A tryptophan in a surface loop is the most distinctive residue of this site on the target, a SnoaL-like domain-containing protein from Cytophagales. The binder is a helical miniprotein of 75 residues. All structures here are predictions, and each outcome is computed from the modelled interface rather than measured.

Target sequence: MSALANKQLTETIFAQLALGNDQPFLEAMADDMQWRWMGSGPWAKTFEGKQSVVNDLWGAIKTTLRPPYKAKAKRIIGDGDYVVVEAVGENTTPEGKPYNNHYCWVCYLKEGKLRAINEYMDTELVTKTFQ

Starting binder sequence: SDDDEEADELLDELLDAADKLTPLARNFVEMQKANREEARRAARASGSSDPSAAASVSYLILTVLRYLARRVRRQ

A model of the two together, with the target as the first chain:
């Protein structure tokens, strides 16, 4: 797919995610997708395969927040097979505390599918919110 | 490992108190327990060189299980 098509798909995904609809995001995931939490701390991990991404990462985070999960893209930059998304979360814990992390998602796309995401985010905020 | 032992204990605790979990959290806990058991079973059956790694709990999952347990205990 073209760089423009990759960027447009990603824009569609994040327009819906901002409204709390993660279905386009889930549908775009390749079966063998990898989601990488970058860094060297205890949070660092590669989630391998769509089932692990959905169950062990996406599903896990959603159990800790008031539904629906929302994030707003602030900038989407496409180049070749890559789309970079700078985003901010709009979420609340069940106790009423805000959880509004800042993300940089480096998305790798092939044949109209998300094959990998490298996620850079505020791991200190994750620790302070959930530990 | 100690983390894997804790995860298994937390999963059992949460399933024993499943009526205090939201449907989303209950489904997550049930899925995690089933996946860990299947990973161990599959690793033994295939003669895997590292069956414990196949069932190893991630820091994220352990943190979520601890978080859910604290909430259940407060109810």
């Amino acid at each position: 797919m073209s760089a423009l098509a990759n960027k447009q798909l990603t824009e569609t995904i994040f327009a819906q995610l901002a409204l709390g609809n993660d279905q386009p995001f889930l549908e775009a995931m390749a079966d063998d997708m990898q989601w990488r939490w970058m860094g060297s701390g205890p949070w660092a991990k590669t989630f391998e395969g769509k089932q692990s991404v959905v169950n062990d990462l996406w599903g896990a985070i959603k159990t800790t927040l008031r539904p629906p999960y929302k994030a707003k893209a602030k900038r989407i930059i496409g180049d070749g097979d890559y789309v970079v998304v700078e985003a901010v979360g709009e979420n609340t814990t069940p106790e009423g505390k805000p959880y509004n992390n800042h993300y940089c998602w480096v998305c790798y796309l092939k044949e109209g599918k998300l094959r990998a995401i490298n996620e850079y985010m505020d791991t200190e905020l994750v620790t302070k919110t959930f530990q | 490992s100690d983390d894997d032992e804790e995860a298994d204990e937390l999963l059992d605790e949460l399933l024993d108190a499943a009526d205090k979990l939201t449907p989303l959290a209950r489904n997550f806990v049930e899925m995690q327990k089933a996946n860990r058991e299947e990973a161990r079973r599959a690793a033994r059956a295939s003669g895997s060189s590292d069956p414990s790694a196949a069932a190893s709990v991630s820091y994220l999952i352990l943190t979520v299980l601890r978080y859910l347990a604290r909430r259940v205990r407060r109810q």

The binder's second helix lies along the target helix running through Asn55 and Thr64. Its fourth helix reaches that tryptophan, target Trp43, as well as target Glu95 and Phe130. All edits are to the binder, and each variant is built on and compared with the current lead, initially the starting design.

## Variant 1

With threonine in place of Met31, arginine in place of Ala34 and histidine in place of Tyr59, the modelled interface improves. Thr31 still rests on target Asn55, and position 34 makes no steady contact. His59 retains packing on target Pro42 and Trp43 and a hydrogen bond to Gln131, though it no longer packs against Gln131. These contacts do not explain the gain. All three edits pass into the current lead.

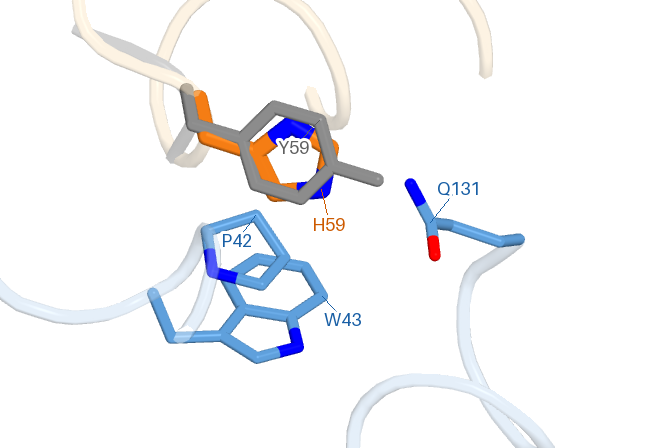
Histidine (orange, new) in place of Tyr59 (gray, old), with target Pro42, Trp43 and Gln131 (blue). These views use one predicted model apiece and draw its polar contacts as dashes; the discussion ignores those that don't recur across predictions.

## Variant 2

Lysine in place of Phe28, alanine in place of Tyr67 and lysine in place of Arg71 give a variant predicted to bind far worse. It cannot be placed reliably on the target. In the current lead, Phe28 covers target Gly59 and Ala60, Tyr67 hydrogen-bonds to target Glu95, and Arg71 forms a salt bridge with that glutamate. Removing both aromatic rings plausibly costs substantial packing.

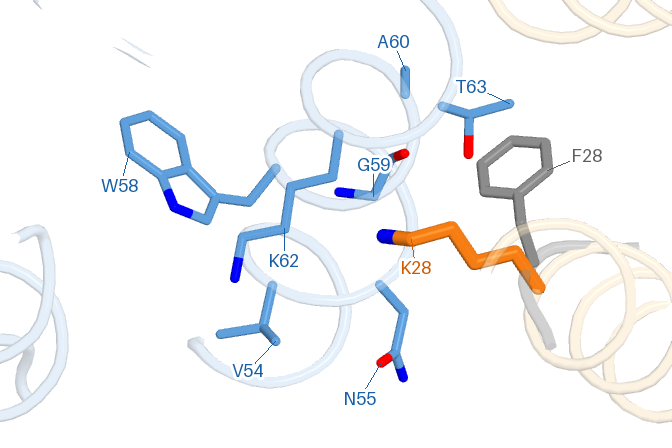
Lysine in place of Phe28, overlaid on the earlier pose near target Gly59, Ala60 and Thr63.

## Variant 3

A variant with tyrosine in place of Leu24, phenylalanine in place of Gln32 and glutamate in place of Tyr67 comes out far behind in the prediction. Tyr24 sits more firmly on target Lys62 and Thr63, but Phe32 cannot keep glutamine's hydrogen bond to target Asp56. Glu67 brings a negative charge close to target Glu95, probably causing repulsion. Hydrogen bonds from binder His59 and Arg70 also disappear.

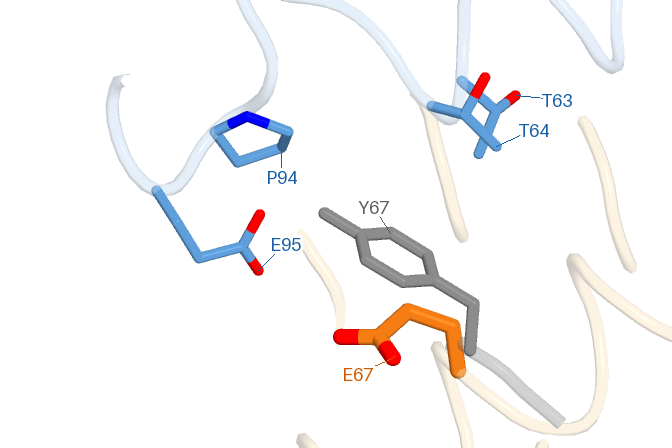
Glutamate in place of Tyr67, with target Thr64, Pro94 and Glu95.

## Variant 4

With serine in place of Phe28, valine in place of Thr63 and arginine in place of Leu68, the design is expected to be a much weaker binder. No dependable binding arrangement emerges. Previously, binder Thr63 packs against target Trp43 and Phe130, and Leu68 against the target's own Thr63. Serine is probably too small to replace the ring at 28, although the other edits may contribute.

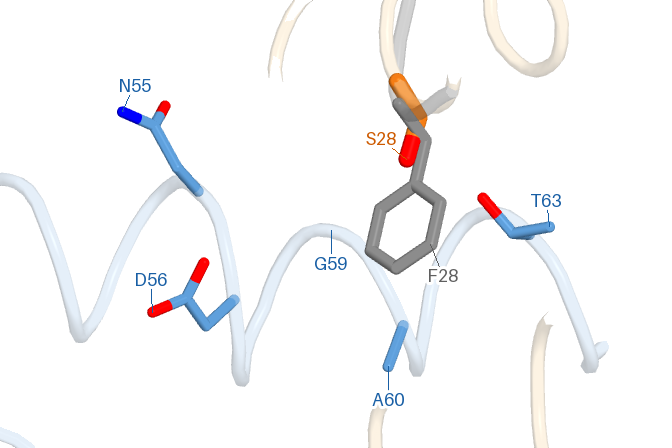
Serine in place of Phe28, overlaid on the earlier pose near target Gly59, Ala60 and Thr63.

## Variant 5

The modelled interface deteriorates with alanine in place of Leu24, aspartate in place of Ser48 and proline in place of His59. Position 24 only grazes the target before and after, and loop position 48 has no stable contact. Pro59 keeps target Pro42 but gives up Trp43 and the hydrogen bond to Gln131, making it the likeliest cause.

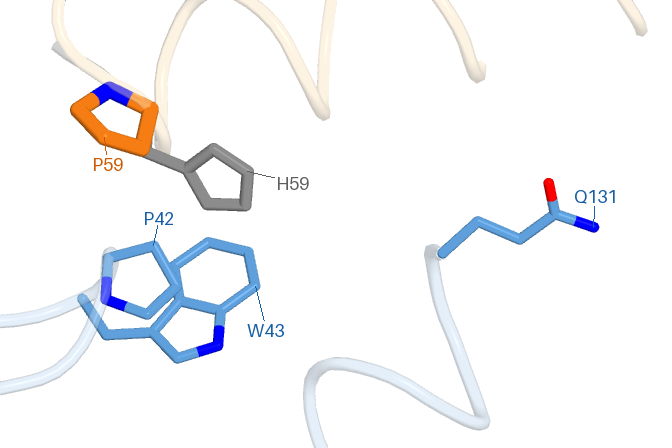
Proline in place of His59, with target Pro42, Trp43 and Gln131.

## Variant 6

Given methionine in place of Ala25, tyrosine in place of Leu60 and histidine in place of Arg70, the design is predicted to bind much worse. Met25 settles on target Thr63. Tyr60 gains target Trp43, Lys45 and Leu57 but loses Trp37, while binder His59 loses Trp43 and its bond to Gln131, suggesting that the ring displaces its neighbour. His70 lacks arginine's hydrogen bond to the backbone of target Phe130.

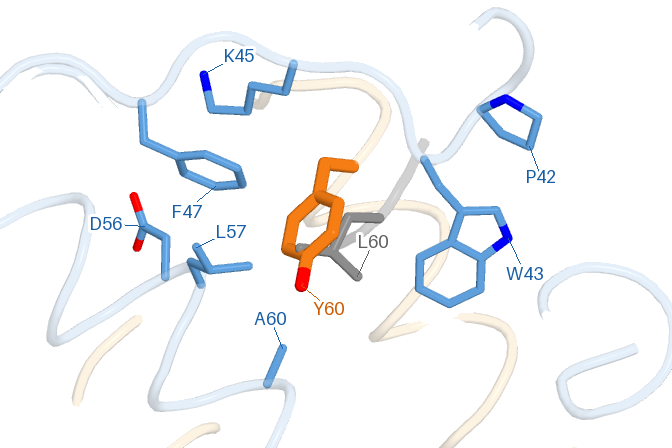
Tyrosine in place of Leu60, with target Trp43, Lys45, Phe47, Leu57 and Ala60.

## Variant 7

Tyrosine in place of Phe28, lysine in place of Leu60 and isoleucine in place of Leu68 leave the design far behind in the prediction. Its position on the target is too uncertain to assign contacts. Leu60 normally sits against target Trp37, Phe47 and Ala60, a nonpolar pocket where burying a charge is probably costly.

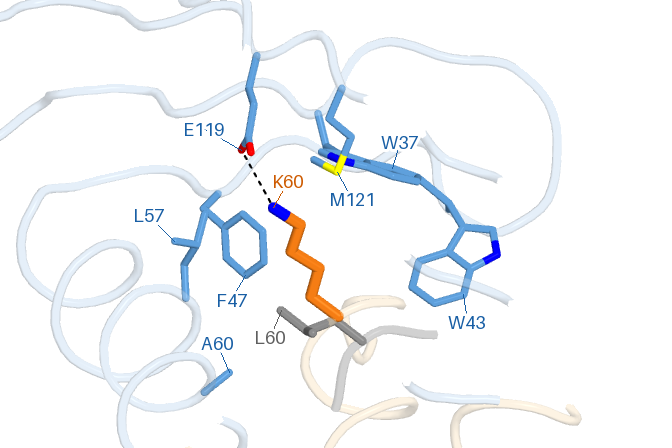
Lysine in place of Leu60, with target Trp37, Trp43, Phe47 and Ala60.

## Variant 8

With tyrosine in place of Leu24, arginine in place of Ile61 and aspartate in place of Tyr67, the design is expected to be a far weaker binder. The prediction finds no convincing complex. Ile61 previously packs on target Asp56, and any attraction arginine offers there does not rescue the combination. Asp67, like the earlier glutamate, would face a matching charge on target Glu95.

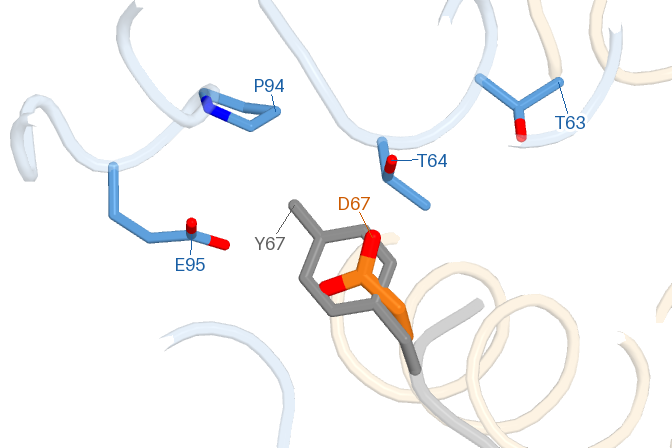
Aspartate in place of Tyr67, with target Thr64, Pro94 and Glu95.

## Variant 9

A design with methionine in place of Thr31, alanine in place of His59 and phenylalanine in place of Leu60 is predicted to bind worse. Met31 keeps target Asn55, while Ala59 merely brushes target Pro42 and cannot bond to Gln131. Phe60 spreads onto target Trp43, Lys45 and Leu57 and leaves Trp37, as tyrosine did. Binder Tyr67 also loses its bond to target Glu95, hinting at a shifted helix.

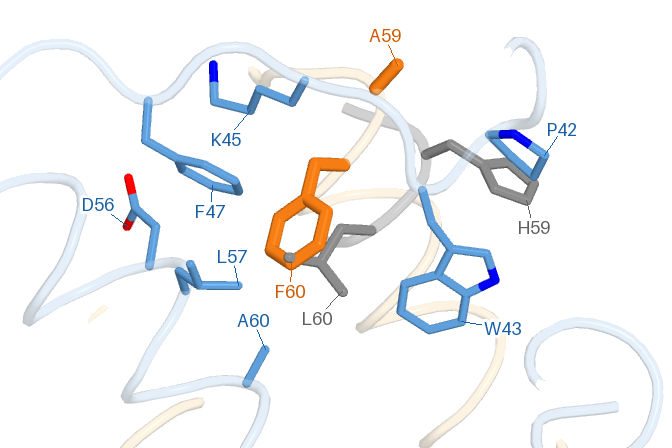
Phenylalanine in place of Leu60 and alanine in place of His59, with target Pro42, Trp43, Lys45 and Phe47.

## Variant 10

With glutamate in place of Leu24, alanine in place of Phe28 and valine in place of Ile61, the modelled interface deteriorates sharply. No trustworthy placement remains. Target Gly59 and Ala60 form a low patch on their helix, which phenylalanine covers and alanine probably cannot reach. Valine also offers less surface to target Asp56.

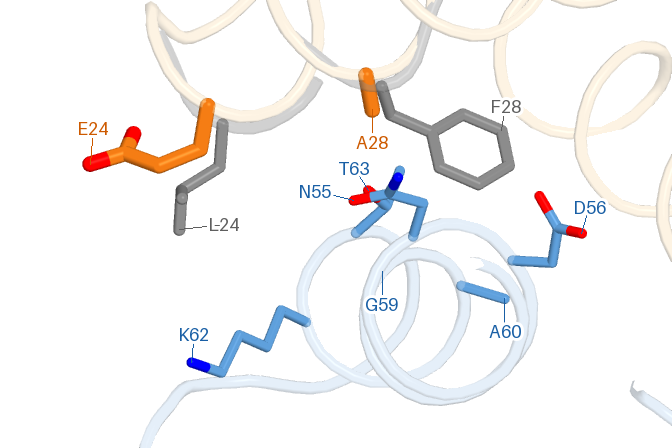
Alanine in place of Phe28 and glutamate in place of Leu24, overlaid on the earlier pose near target Gly59, Ala60, Lys62 and Thr63.

## Variant 11

Glutamine in place of Asn35, histidine in place of Leu60 and glutamine in place of Arg71 are together expected to make a much weaker binder. Gln35 only skims the target. His60 keeps target Trp37 and Phe47 and adds Trp43 and Lys45, but leaves Ala60, and its polar ring may suit the pocket poorly. Gln71 trades the salt bridge with target Glu95 for a hydrogen bond and loses Pro94.

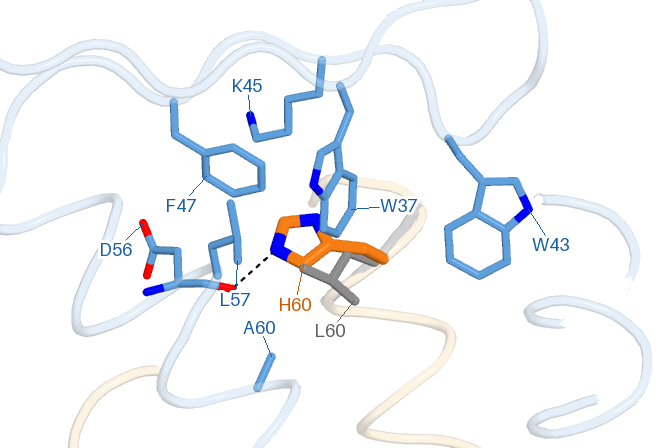
Histidine in place of Leu60, with target Trp37, Trp43, Lys45, Phe47 and Ala60.

## Variant 12

With alanine in place of each of Leu24, Ser46 and Arg74, the design comes out ahead in the prediction. Ala24 packs on target Lys62, which leucine only grazed, while positions 46 and 74 have no steady contact. Alanine may stabilise the helices, but the contacts explain little, and Ala24 also appears in the losing variant 5. This variant becomes the current lead.

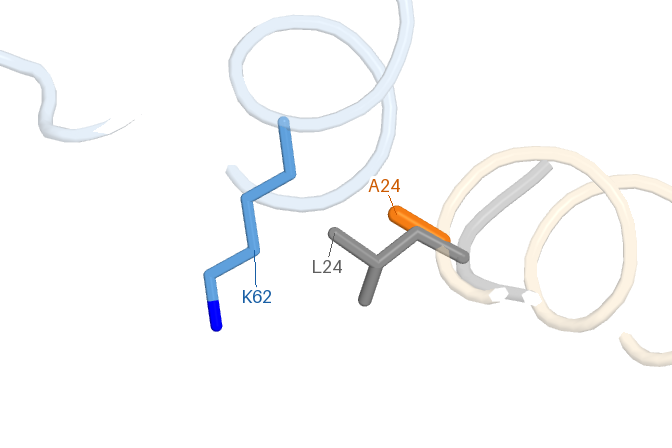
Alanine in place of Leu24, beside target Lys62.

## Variant 13

Arginine in place of Glu9, leucine in place of Ser52 and valine in place of Ala69 leave the modelled interface essentially unchanged. These positions, in the first, third and fourth helices, make no lasting target contact before or after. The edits are not carried forward.

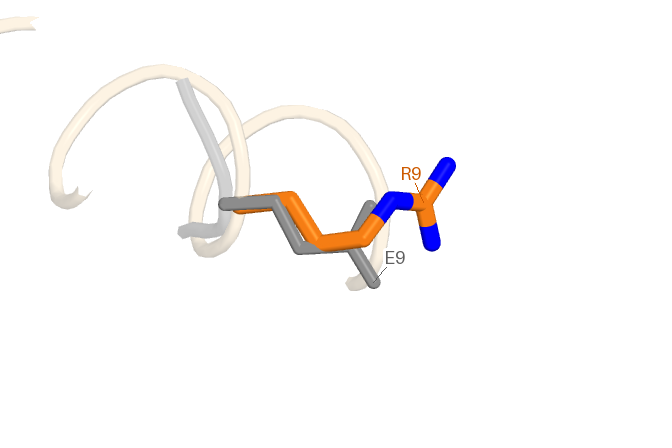
Arginine in place of Glu9, with no target residue near enough to draw.

## Variant 14

With tyrosine in place of Phe28, lysine in place of Leu60 and phenylalanine in place of Val64, the design is predicted to bind far worse. The complex cannot be modelled with confidence. Valine previously fits against target Ala60, Thr63 and Thr64, where a ring may be too large. Tyr28 and Lys60 again appear together, so their effects remain inseparable.

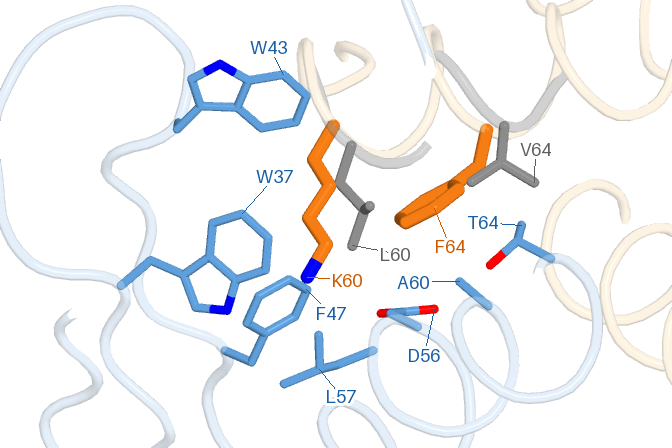
Lysine in place of Leu60 and phenylalanine in place of Val64, with target Trp37, Phe47, Ala60 and Thr64.

## Variant 15

The modelled interface deteriorates greatly with aspartate in place of His59, histidine in place of Tyr67 and phenylalanine in place of Arg70. Asp59 retains only target Pro42. The shorter His67 loses target Thr64 and the bond to Glu95, and Phe70 has no side-chain donor for the backbone of target Phe130. The fourth helix thus appears to lose anchors along its length.

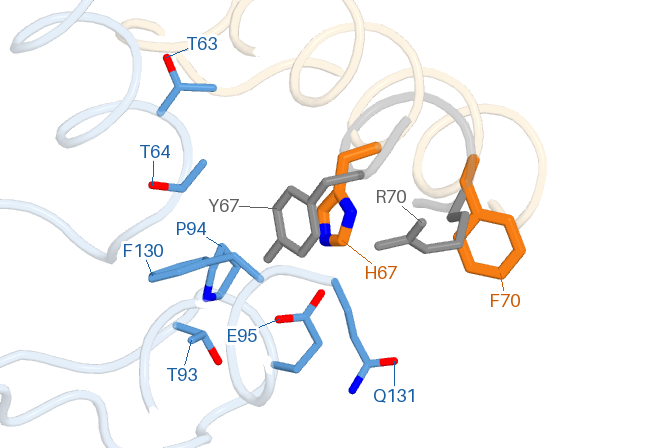
Histidine in place of Tyr67 and phenylalanine in place of Arg70, with target Thr64, Glu95, Phe130 and Gln131.

## Variant 16

A variant with alanine in place of Asn35, phenylalanine in place of Val64 and tyrosine in place of Leu68 comes out far behind in the prediction. Ala35 drops a faint contact with target Asn55. Phe64 moves from target Thr63 and Thr64 to Ile61 and Phe130, and Tyr68 exchanges packing on target Thr63 for a hydrogen bond to Thr64. Binder Leu60 loses target Ala60, suggesting that the added bulk pushes the helices apart.

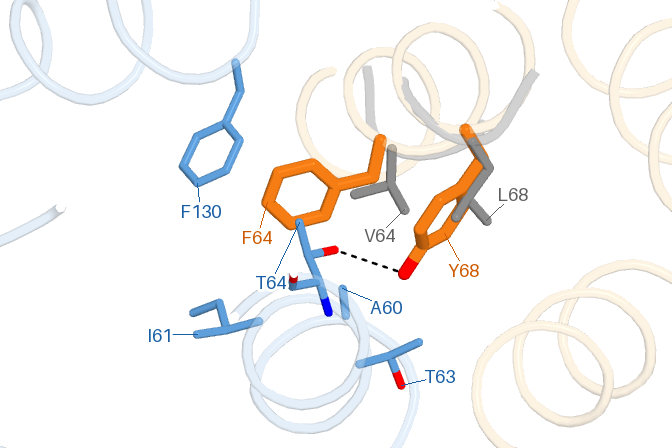
Phenylalanine in place of Val64 and tyrosine in place of Leu68, with target Ala60, Ile61, Thr63, Thr64 and Phe130.

## Final design

Variant 12, which also carries the edits of variant 1, is the best overall. Its interface is modelled with confidence, and it is predicted to bind far better than the starting design.

Final binder sequence: SDDDEEADELLDELLDAADKLTPAARNFVETQKRNREEARRAARAAGSSDPSAAASVSHLILTVLRYLARRVRAQ

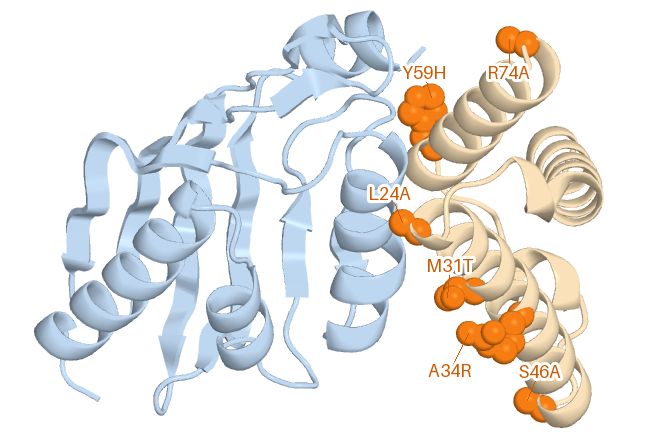
The final complex, with the target pale blue, the binder pale orange and side chains that differ from the start as orange spheres.

Because edits always come in groups, individual preferences are inferences. At the centre, the predictions favor binder Phe28 over target Gly59 and Ala60, Leu60 against target Trp37 and Phe47, and compact nonpolar Val64 and Leu68 along the target helix. Binder Thr63 packs on target Trp43 and Phe130, while Ile61 and Gln32 meet target Asp56.

Around this core, the predictions favor side chains able to hydrogen-bond: His59 to target Gln131, Tyr67 to target Glu95, and Arg70 to the backbone of target Phe130. Positively charged Arg71 pairs with target Glu95, and small residues suffice at binder positions 24 and 31. The changes to avoid are replacing Phe28, putting a ring or charge at 60, adding bulk at 64, placing an acid at 67, and removing the hydrogen bonds at 59 and 70.